# Designing a minibinder for an RNA polymerase sigma factor

Target, an RNA polymerase sigma factor from Eubacteriales (possibly a single domain): MKDNALIKRCQKGEKQAFDELIRLYYPYVSGFLIKTTKDEILAEDLTQDVFLKMIQNIEKFNLSGNANLGTWLITIAKNCYIDHLRRNRIYLENIDEVPIADNRSLSDDIDQKLQYEELLNAIDNLPPEQGIAIRLKYEEDLTLAEIAKRFGVQSKTIKSRIHDGKAKLRKLFKDKERQD

Starting binder: MSEEELRRALIIGLRIIAESLNDPEKAREKKKQIEELNEEELRELSRVFREYKGDPEKLAKAADKLFEEFRRRR

The two are predicted to dock like this:
């Protein structure tokens, strides 16, 4: 996504940048948590916790890595939910998850990384409302109606955003060698 | 790239490809199929993505074949 400049402004403590970033990503985090928890009240509480943790930790966000803000926010959201389950005696067997924001790779081959990073980077370079809608539909399996509710728009609008975003992503799947 | 980032990328990519080939049932199945994969299986699937980049029909067929093989291993 085109948010490195926005993230840098957040890292400098600019209040308006935080408001922009939260407004852009609120539908993504809330949509994920609603689907994960199946509880709108809990999801709203956890969403607020996620953005509080983002504010507290944005200075540590690594702009030079392959991680993106959306992935980082979802990692925080998963941890917030795990912490909630622990506090309420809904214990998970494997609760030793610690988010790793680093780009550690067994094979640090640039060519191998580019295939998967190209798709994620292309999604991240979409207009945020298109990229987030695509992630909610395909990563989190939300319906158009569920996504529309998170954005406060009509389902028709979400359908159009996904269509336009997919059209841009299809250019990534073209192979110039086969088109010759 | 972490295992979870790779998983998310493959889910998005394969579901979009299945939809573009007018196979909505396979598009719905891809998320669950990929969520069940261990790290080595994810790496095998990612190699299919690399090999068939630019040919969505062959990529979809190769991925489906690999999912059937994974099921036989379990």
């Amino acid at each position: 996504m085109k948010d490195n400049a926005l993230i840098k402004r957040c890292q400098k403590g600019e209040k308006q940048a935080f408001d922009e970033l939260i407004r852009l990503y609120y539908p993504y985090v809330s949509g994920f948590l609603i689907k994960t928890t199946k509880d709108e009240i809990l999801a709203e509480d956890l969403t607020q916790d996620v953005f509080l943790k983002m504010i507290q930790n944005i200075e540590k966000f690594n702009l030079s890595g392959n991680a993106n803000l959306g992935t980082w926010l979802i990692t925080i959201a998963k941890n917030c939910y795990i912490d909630h389950l622990r506090r309420n005696r809904i214990y998970l067997e494997n609760i030793d998850e610690v988010p790793i924001a680093d780009n550690r790779s067994l094979s640090d081959d640039i060519d191998q990384k580019l295939q998967y990073e190209e798709l994620l980077n292309a999604i991240d370079n979409l207009p945020p409302e298109q990229g987030i809608a695509i992630r909610l539909k395909y990563e989190e399996d939300l319906t158009l109606a569920e996504i529309a509710k998170r954005f406060g728009v009509q389902s028709k609008t979400i359908k159009s955003r996904i269509h336009d975003g997919k059209a841009k992503l299809r250019k990534l799947f073209k192979d110039k060698e086969r088109q010759d | 790239m972490s295992e979870e980032e790779l998983r998310r990328a493959l889910i998005i990519g394969l579901r979009i490809i299945a939809e573009s080939l007018n196979d909505p049932e396979k598009a719905r199945e891809k998320k669950k199929q990929i969520e069940e994969l261990n790290e080595e299986e994810l790496r095998e699937l990612s190699r299919v993505f690399r090999e068939y980049k630019g040919d969505p029909e062959k990529l979809a067929k190769a991925a489906d074949k690999l999912f059937e093989e994974f099921r036989r291993r379990r």

All structures and binding outcomes here are computational estimates, and none has been measured.

## Along the first helix

Q: What does Glu19Asn, in the binder's first helix, do to predicted binding?

A: It causes a large predicted loss. Glu19 packs against and hydrogen-bonds to the target's Tyr138, and forms a salt bridge with its Lys166. The mutant cannot be placed on the target with confidence, probably because shorter, neutral asparagine lacks both the reach and the charge.

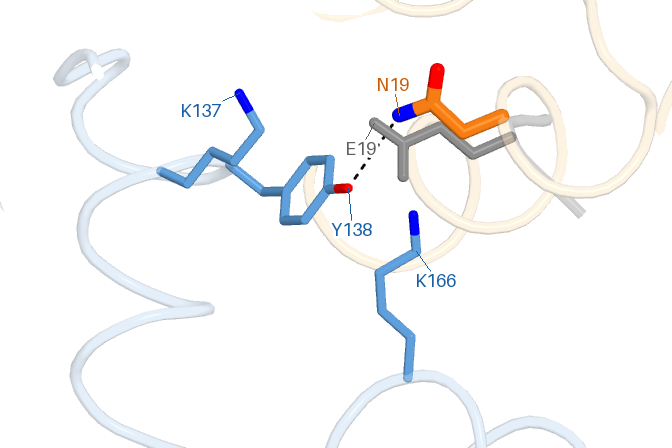
Glu19Asn beside the target's Lys137, Tyr138 and Lys166, with the old side chain gray, the new one orange and target residues blue. In every panel, a dashed line is a polar contact in that particular model; the text follows the consensus of the predictions, so the two can differ.

Q: How does Gly13Ile, in the same helix, fare?

A: The mutant scores above the starting design and becomes the parent sequence. Glycine only grazes the target's Leu119 and Phe173, whereas isoleucine packs against both and reaches Ile123 and Leu169. Filling this hydrophobic hollow likely outweighs the contacts lost elsewhere, including a backbone hydrogen bond from binder Gly54 to Phe173.

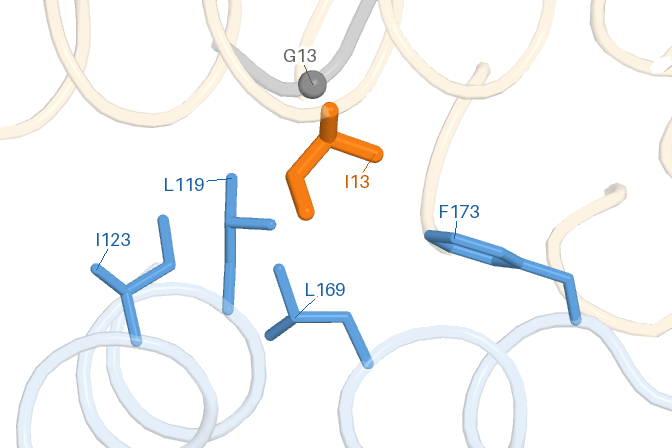
Gly13Ile among the target's Leu119, Ile123, Leu169 and Phe173.

Q: What follows from Ile13Phe + Lys31Leu + Asp55Asn + Pro56Trp?

A: The predicted effect is strongly negative, and no reliable complex emerges. Phenylalanine may crowd the hollow that Ile13 fills. Leucine in the second helix cannot reproduce Lys31's hydrogen bond to the target's Glu139 backbone or its salt bridge with Asp141. Asp55 and Pro56 only brush the target's Phe173. No one replacement can be singled out.

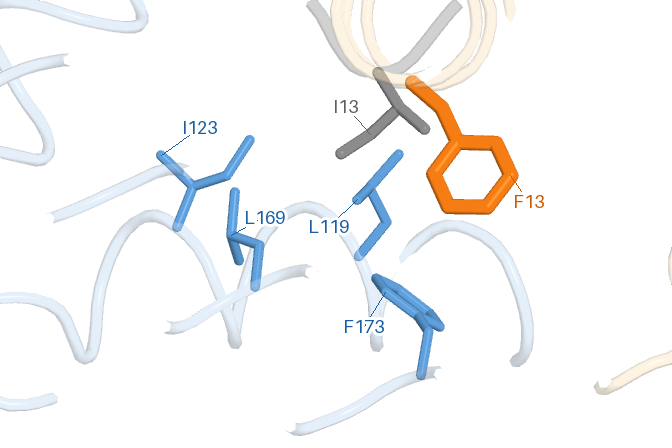
Ile13Phe with the target's Leu119, Ile123, Leu169 and Phe173.

## The face from Gln115 to Leu120

Q: What is the effect of Arg50Ile, in the third helix?

A: The mutant scores level with the parent sequence, which is kept. Arg50 packs on the target's Gln115. Isoleucine preserves that contact and adds Tyr116 as the binder shifts, so arginine's charge appears dispensable here.

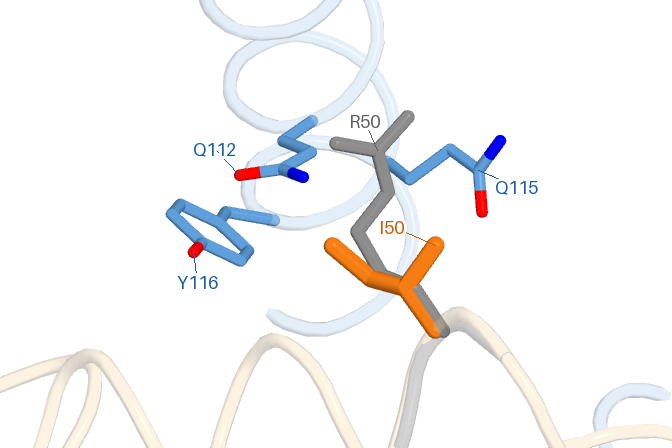
Arg50Ile near the target's Gln112, Gln115 and Tyr116, with the old binder laid onto the new pose.

Q: How does Leu6Ile + Ile13Thr + Lys53Gly + Gly54Ser compare?

A: It scores far below the parent sequence. The binder moves, and Thr13 retains only the target's Phe173 from the hydrophobic hollow. In the loop after the third helix, Gly53 gives up the salt bridge to the target's Glu118, while Ser54 picks up Glu177. Ile6 stays on the target's Tyr116. The smaller, more polar residue 13 and the missing salt bridge are both plausible causes.

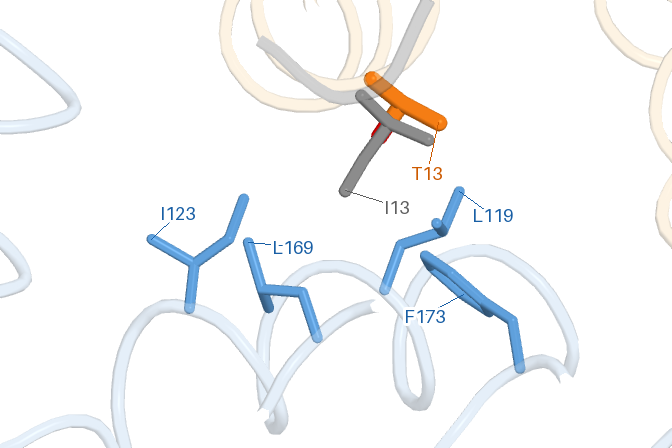
Ile13Thr beside the target's Leu119, Ile123, Leu169 and Phe173.

Q: What happens with Ala9Gly, in the first helix?

A: The predicted effect is neutral, and the parent sequence stays. Alanine's methyl group rests on the target's Leu119, which glycine hardly reaches. Binder Ile13 also loses its packing on the target's Ile123. Neither contact seems essential.

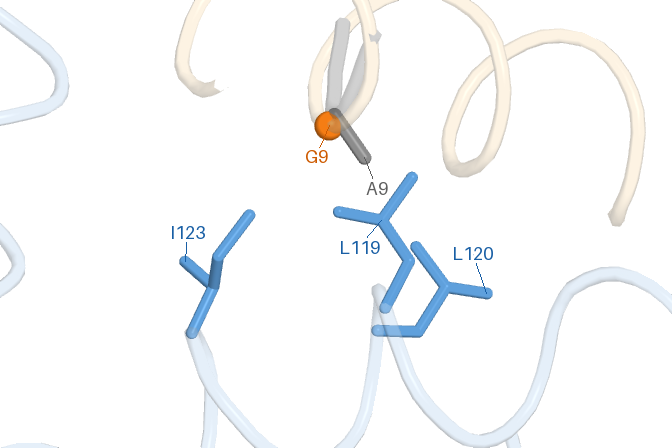
Ala9Gly near the target's Leu119, Leu120 and Ile123.

Q: What comes of Glu5Phe + Ile17Leu + Arg47Gln + Phe49Trp?

A: There is no clear predicted gain or loss. Residue 5 trades the target's Asn68 for the hydrophobic Ile34 and Leu120. Leu17 remains on the target's Phe173, and Trp49 adds Leu172 to the existing contacts with Leu119 and Phe173. Gln47 loses a marginal touch on the target's Gln115. The contacts do not explain why the extra packing brings no benefit.

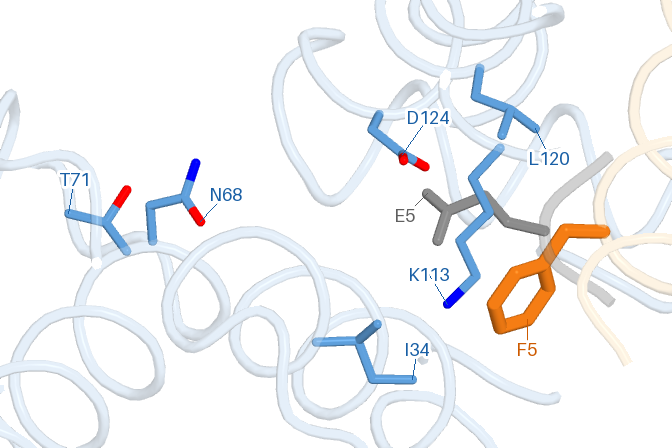
Glu5Phe with target residues including Ile34, Asn68, Thr71 and Leu120.

## Around Tyr138 and Glu139

Q: How does Glu19Phe perform?

A: A large predicted loss results, with no dependable placement of the binder. An aromatic ring could in principle pack on the target's Tyr138, but it cannot replace glutamate's hydrogen bond to that residue or its salt bridge with Lys166. As with asparagine, the missing carboxylate is the likely problem.

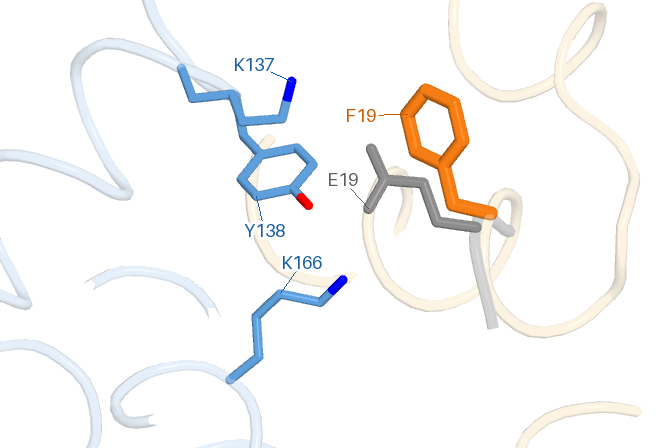
Glu19Phe beside the target's Lys137, Tyr138 and Lys166.

Q: What about Glu5Trp + Ile17Val + Glu19Ile + Lys31Arg?

A: This mutant scores far below the parent sequence, and its binding position is uncertain. The original residues contact the target's Asn68 (Glu5), Phe173 (Ile17), and Glu139 and Asp141 (Lys31). Any of these replacements could contribute, but removing Glu19 may be enough, given the two single replacements there.

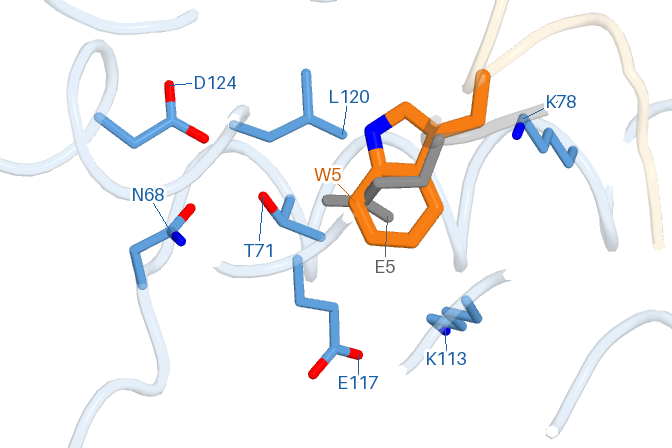
Glu5Trp with target residues including Asn68, Thr71, Lys78 and Leu120.

Q: What does Arg8Tyr + Ile12Lys + Ile13Phe + Gly54His do?

A: Its predicted effect is strongly negative, and it yields no trustworthy complex. Tyrosine removes Arg8's salt bridge with the target's Glu139. Lysine brings a charge to where Ile12 packs on the target's Ile123, Arg135 and Glu139. Phe13 may again be too bulky, and histidine enlarges a loop residue that only skims the target. Their separate effects are unknown.

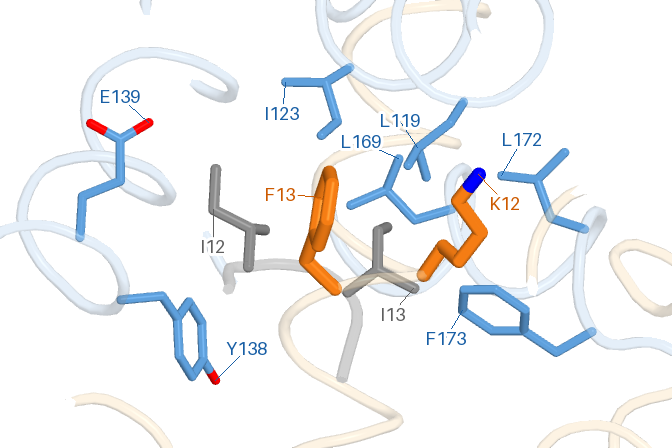
Ile13Phe + Ile12Lys laid onto the earlier design's pose, near target residues including Ile123, Tyr138, Glu139 and Phe173.

Q: What is the result of Arg15Phe, in the first helix?

A: The predicted loss is large. Arg15 lies against the target's Tyr138, hydrogen-bonds to that residue's backbone and forms a salt bridge with Asp141. Phenylalanine can make neither polar interaction, which probably explains why the mutant finds no convincing position.

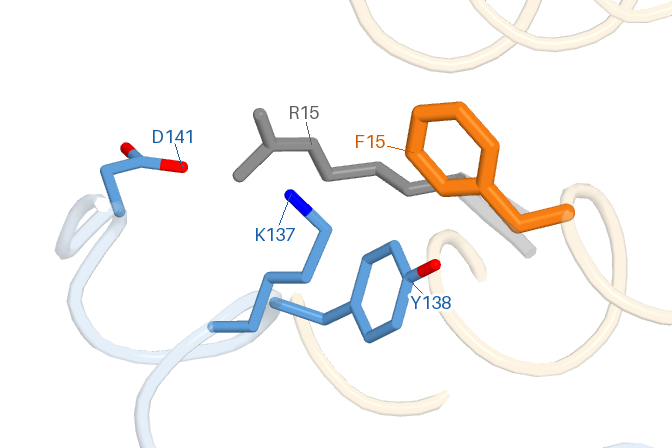
Arg15Phe beside the target's Lys137, Tyr138 and Asp141.

## The rim of the interface

Q: How does Arg43Leu, in the third helix, fare?

A: It scores about the same as the parent sequence and is not kept. Arg43 lightly touches the target's Gln112 and Tyr116, while leucine packs properly on Tyr116. As at position 50, added contact with this tyrosine makes little difference.

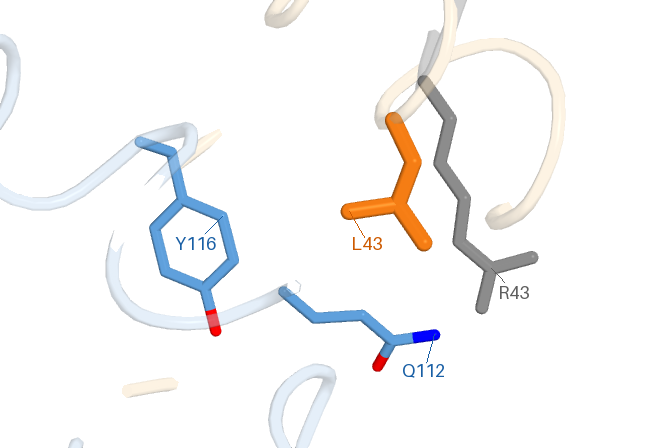
Arg43Leu near the target's Gln112 and Tyr116.

Q: What follows from Glu4Asp + Ile11Leu + Arg15Gln + Lys53Arg?

A: The predicted effect is strongly negative. Asp4 preserves a salt bridge with the target's Lys78, and Leu11 loses only a faint contact with Tyr138. Arg53 pairs with the target's Glu177 as well as Glu118. Gln15 keeps the packing and backbone hydrogen bond at Tyr138 but loses the salt bridge with Asp141. Although not isolated here, that lost charge would also fit the Arg15Phe result.

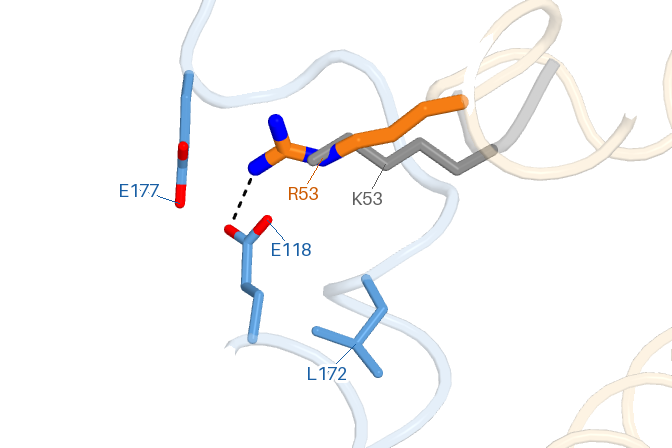
Lys53Arg with the target's Glu118, Leu172 and Glu177.

Q: What does Leu6Val, early in the first helix, change?

A: The predicted effect is negligible, so the parent sequence stands. Valine stays on the target's Tyr116 and also meets the loop residue Leu106, as do binder Glu3 and Glu39. Position 6 apparently accepts a smaller aliphatic side chain.

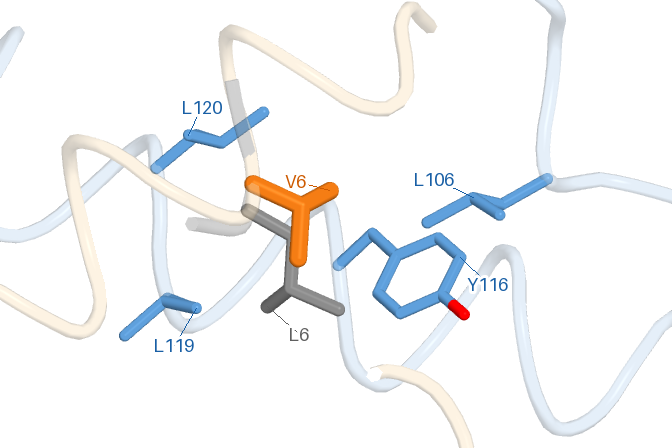
Leu6Val near the target's Leu106, Tyr116, Leu119 and Leu120.

## Position 8 and its neighbours

Q: How does Arg8Gly + Leu10Arg + Arg15Gln + Arg43Gln compare?

A: It scores far below the parent sequence and cannot be positioned reliably. The replacements remove the salt bridges from Arg8 to the target's Glu139 and from Arg15 to its Asp141. They also put a charge where Leu10 packs on the target's Leu119. Arg43 has little contact to lose. Positions 8, 10 and 15 are all candidates for the cause.

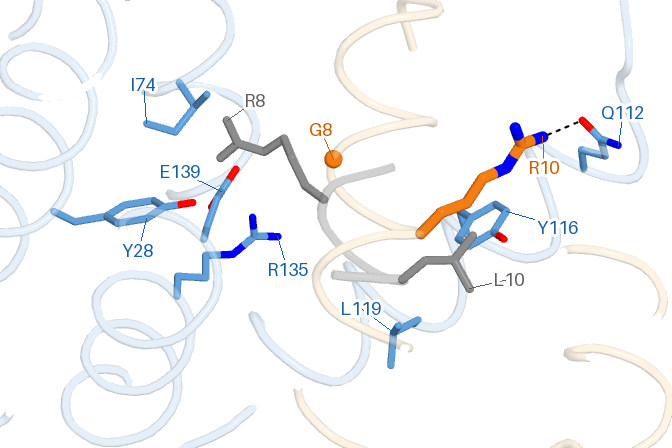
Leu10Arg + Arg8Gly with target residues including Tyr116, Leu119, Arg135 and Glu139.

Q: What is the effect of Arg8Glu?

A: There is a predicted loss. Arg8 packs on the target's Ile74 and pairs with Glu139, though it also sits near the positive Lys78. Glutamate gains a hydrogen bond to the target's Thr71 but brings a negative charge close to Glu139. Turning attraction into repulsion is the likely cost.

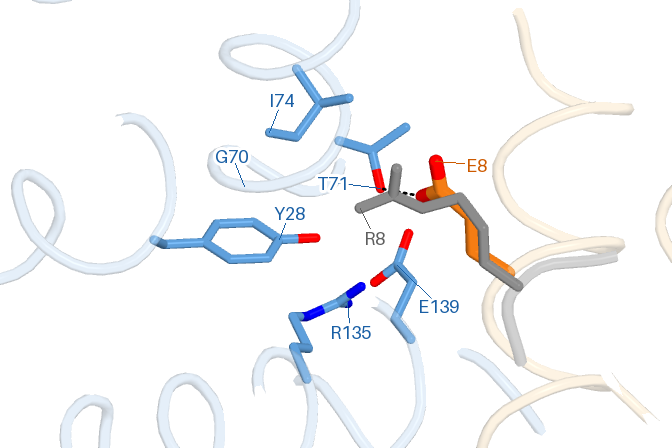
Arg8Glu with target residues including Thr71, Ile74, Arg135 and Glu139.

Q: What comes of Glu5Ala + Arg8Ala + Ile12Ala + Gly54Leu?

A: The outcome is a large predicted loss, with no credible bound arrangement. The alanines remove side chains that contact the target's Asn68 (Glu5), Ile74 and Glu139 (Arg8), and Ile123, Arg135 and Glu139 (Ile12). Leucine meanwhile adds bulk to the loop. Losing Ile12's packing may matter, but this mutant cannot establish that.

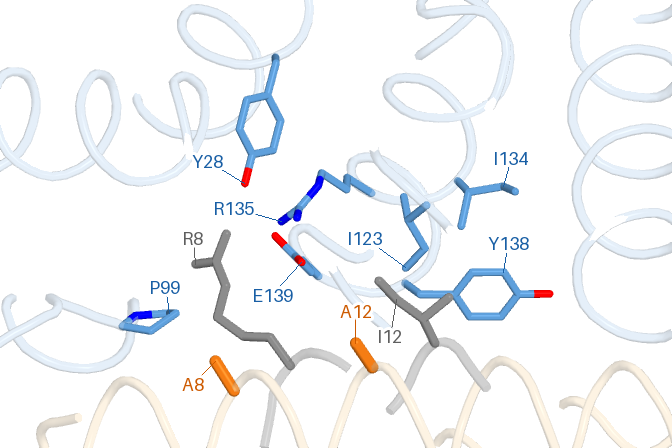
Arg8Ala + Ile12Ala with target residues including Ile123, Arg135, Tyr138 and Glu139.

Q: How does Leu6Ile + Arg8Gly + Arg50Tyr + Pro56Trp fare?

A: It scores above the parent sequence, and all four replacements are kept. Ile6 and Tyr50 maintain contact with the target's Tyr116 and Gln115, respectively. Trp56, in the fourth helix, packs on the target's Arg170, where a broad ring suits the long side chain. The binder shifts: Met1 gains the target's Lys113, while Ile13 leaves Leu119 and Ile17 leaves Phe173. No single replacement can take the credit. Gly8 gives up the salt bridge with Glu139, suggesting that this pairing is optional and that Arg8Glu suffers mainly from repulsion.

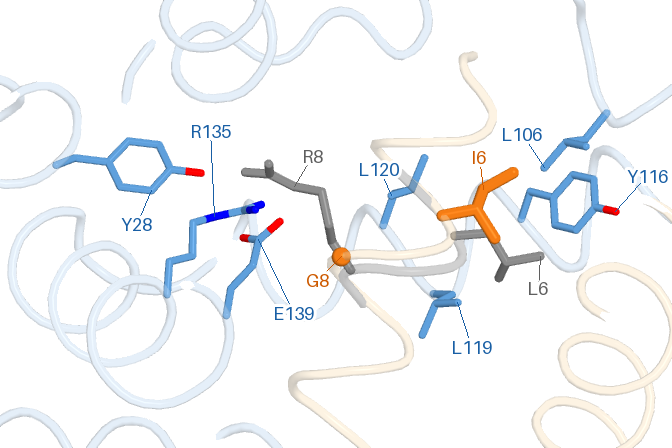
Arg8Gly + Leu6Ile with target residues including Tyr116, Leu120, Arg135 and Glu139.

## What this target wants

The best design carries Leu6Ile + Arg8Gly + Gly13Ile + Arg50Tyr + Pro56Trp. It scores far above the starting binder, and its interface is predicted with confidence.

Final binder: MSEEEIRGALIIILRIIAESLNDPEKAREKKKQIEELNEEELRELSRVFYEYKGDWEKLAKAADKLFEEFRRRR

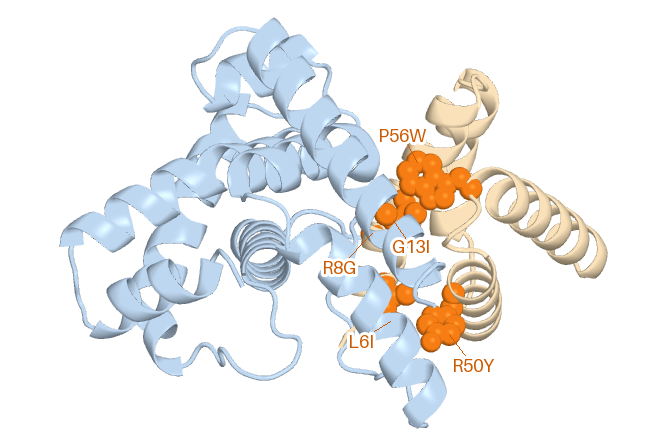
The final complex, with the target pale blue, the binder pale orange and side chains that differ from the start as orange spheres.

The predictions favor a first helix that combines charged anchors with hydrophobic packing. Binder Glu19 supplies an acid for the target's Tyr138 and Lys166, and Arg15 supplies a positive charge for its Asp141. Every mutant that replaces either shows a large predicted loss.

Isoleucine is favored at binder position 13, facing the target's hydrophobic patch around Phe173. Ile12, Leu10, Lys31 and Lys53 also look worth keeping, although they are only replaced in combinations. Aromatic residues at 50 and 56 accompany a predicted gain, while positions 6, 9 and 43 tolerate the changes tried singly.

The predictions argue against neutralizing positions 15 or 19 and against an acid at position 8, beside the target's Glu139. Less certainly, they disfavor phenylalanine or threonine at 13, and lysine or alanine at 12.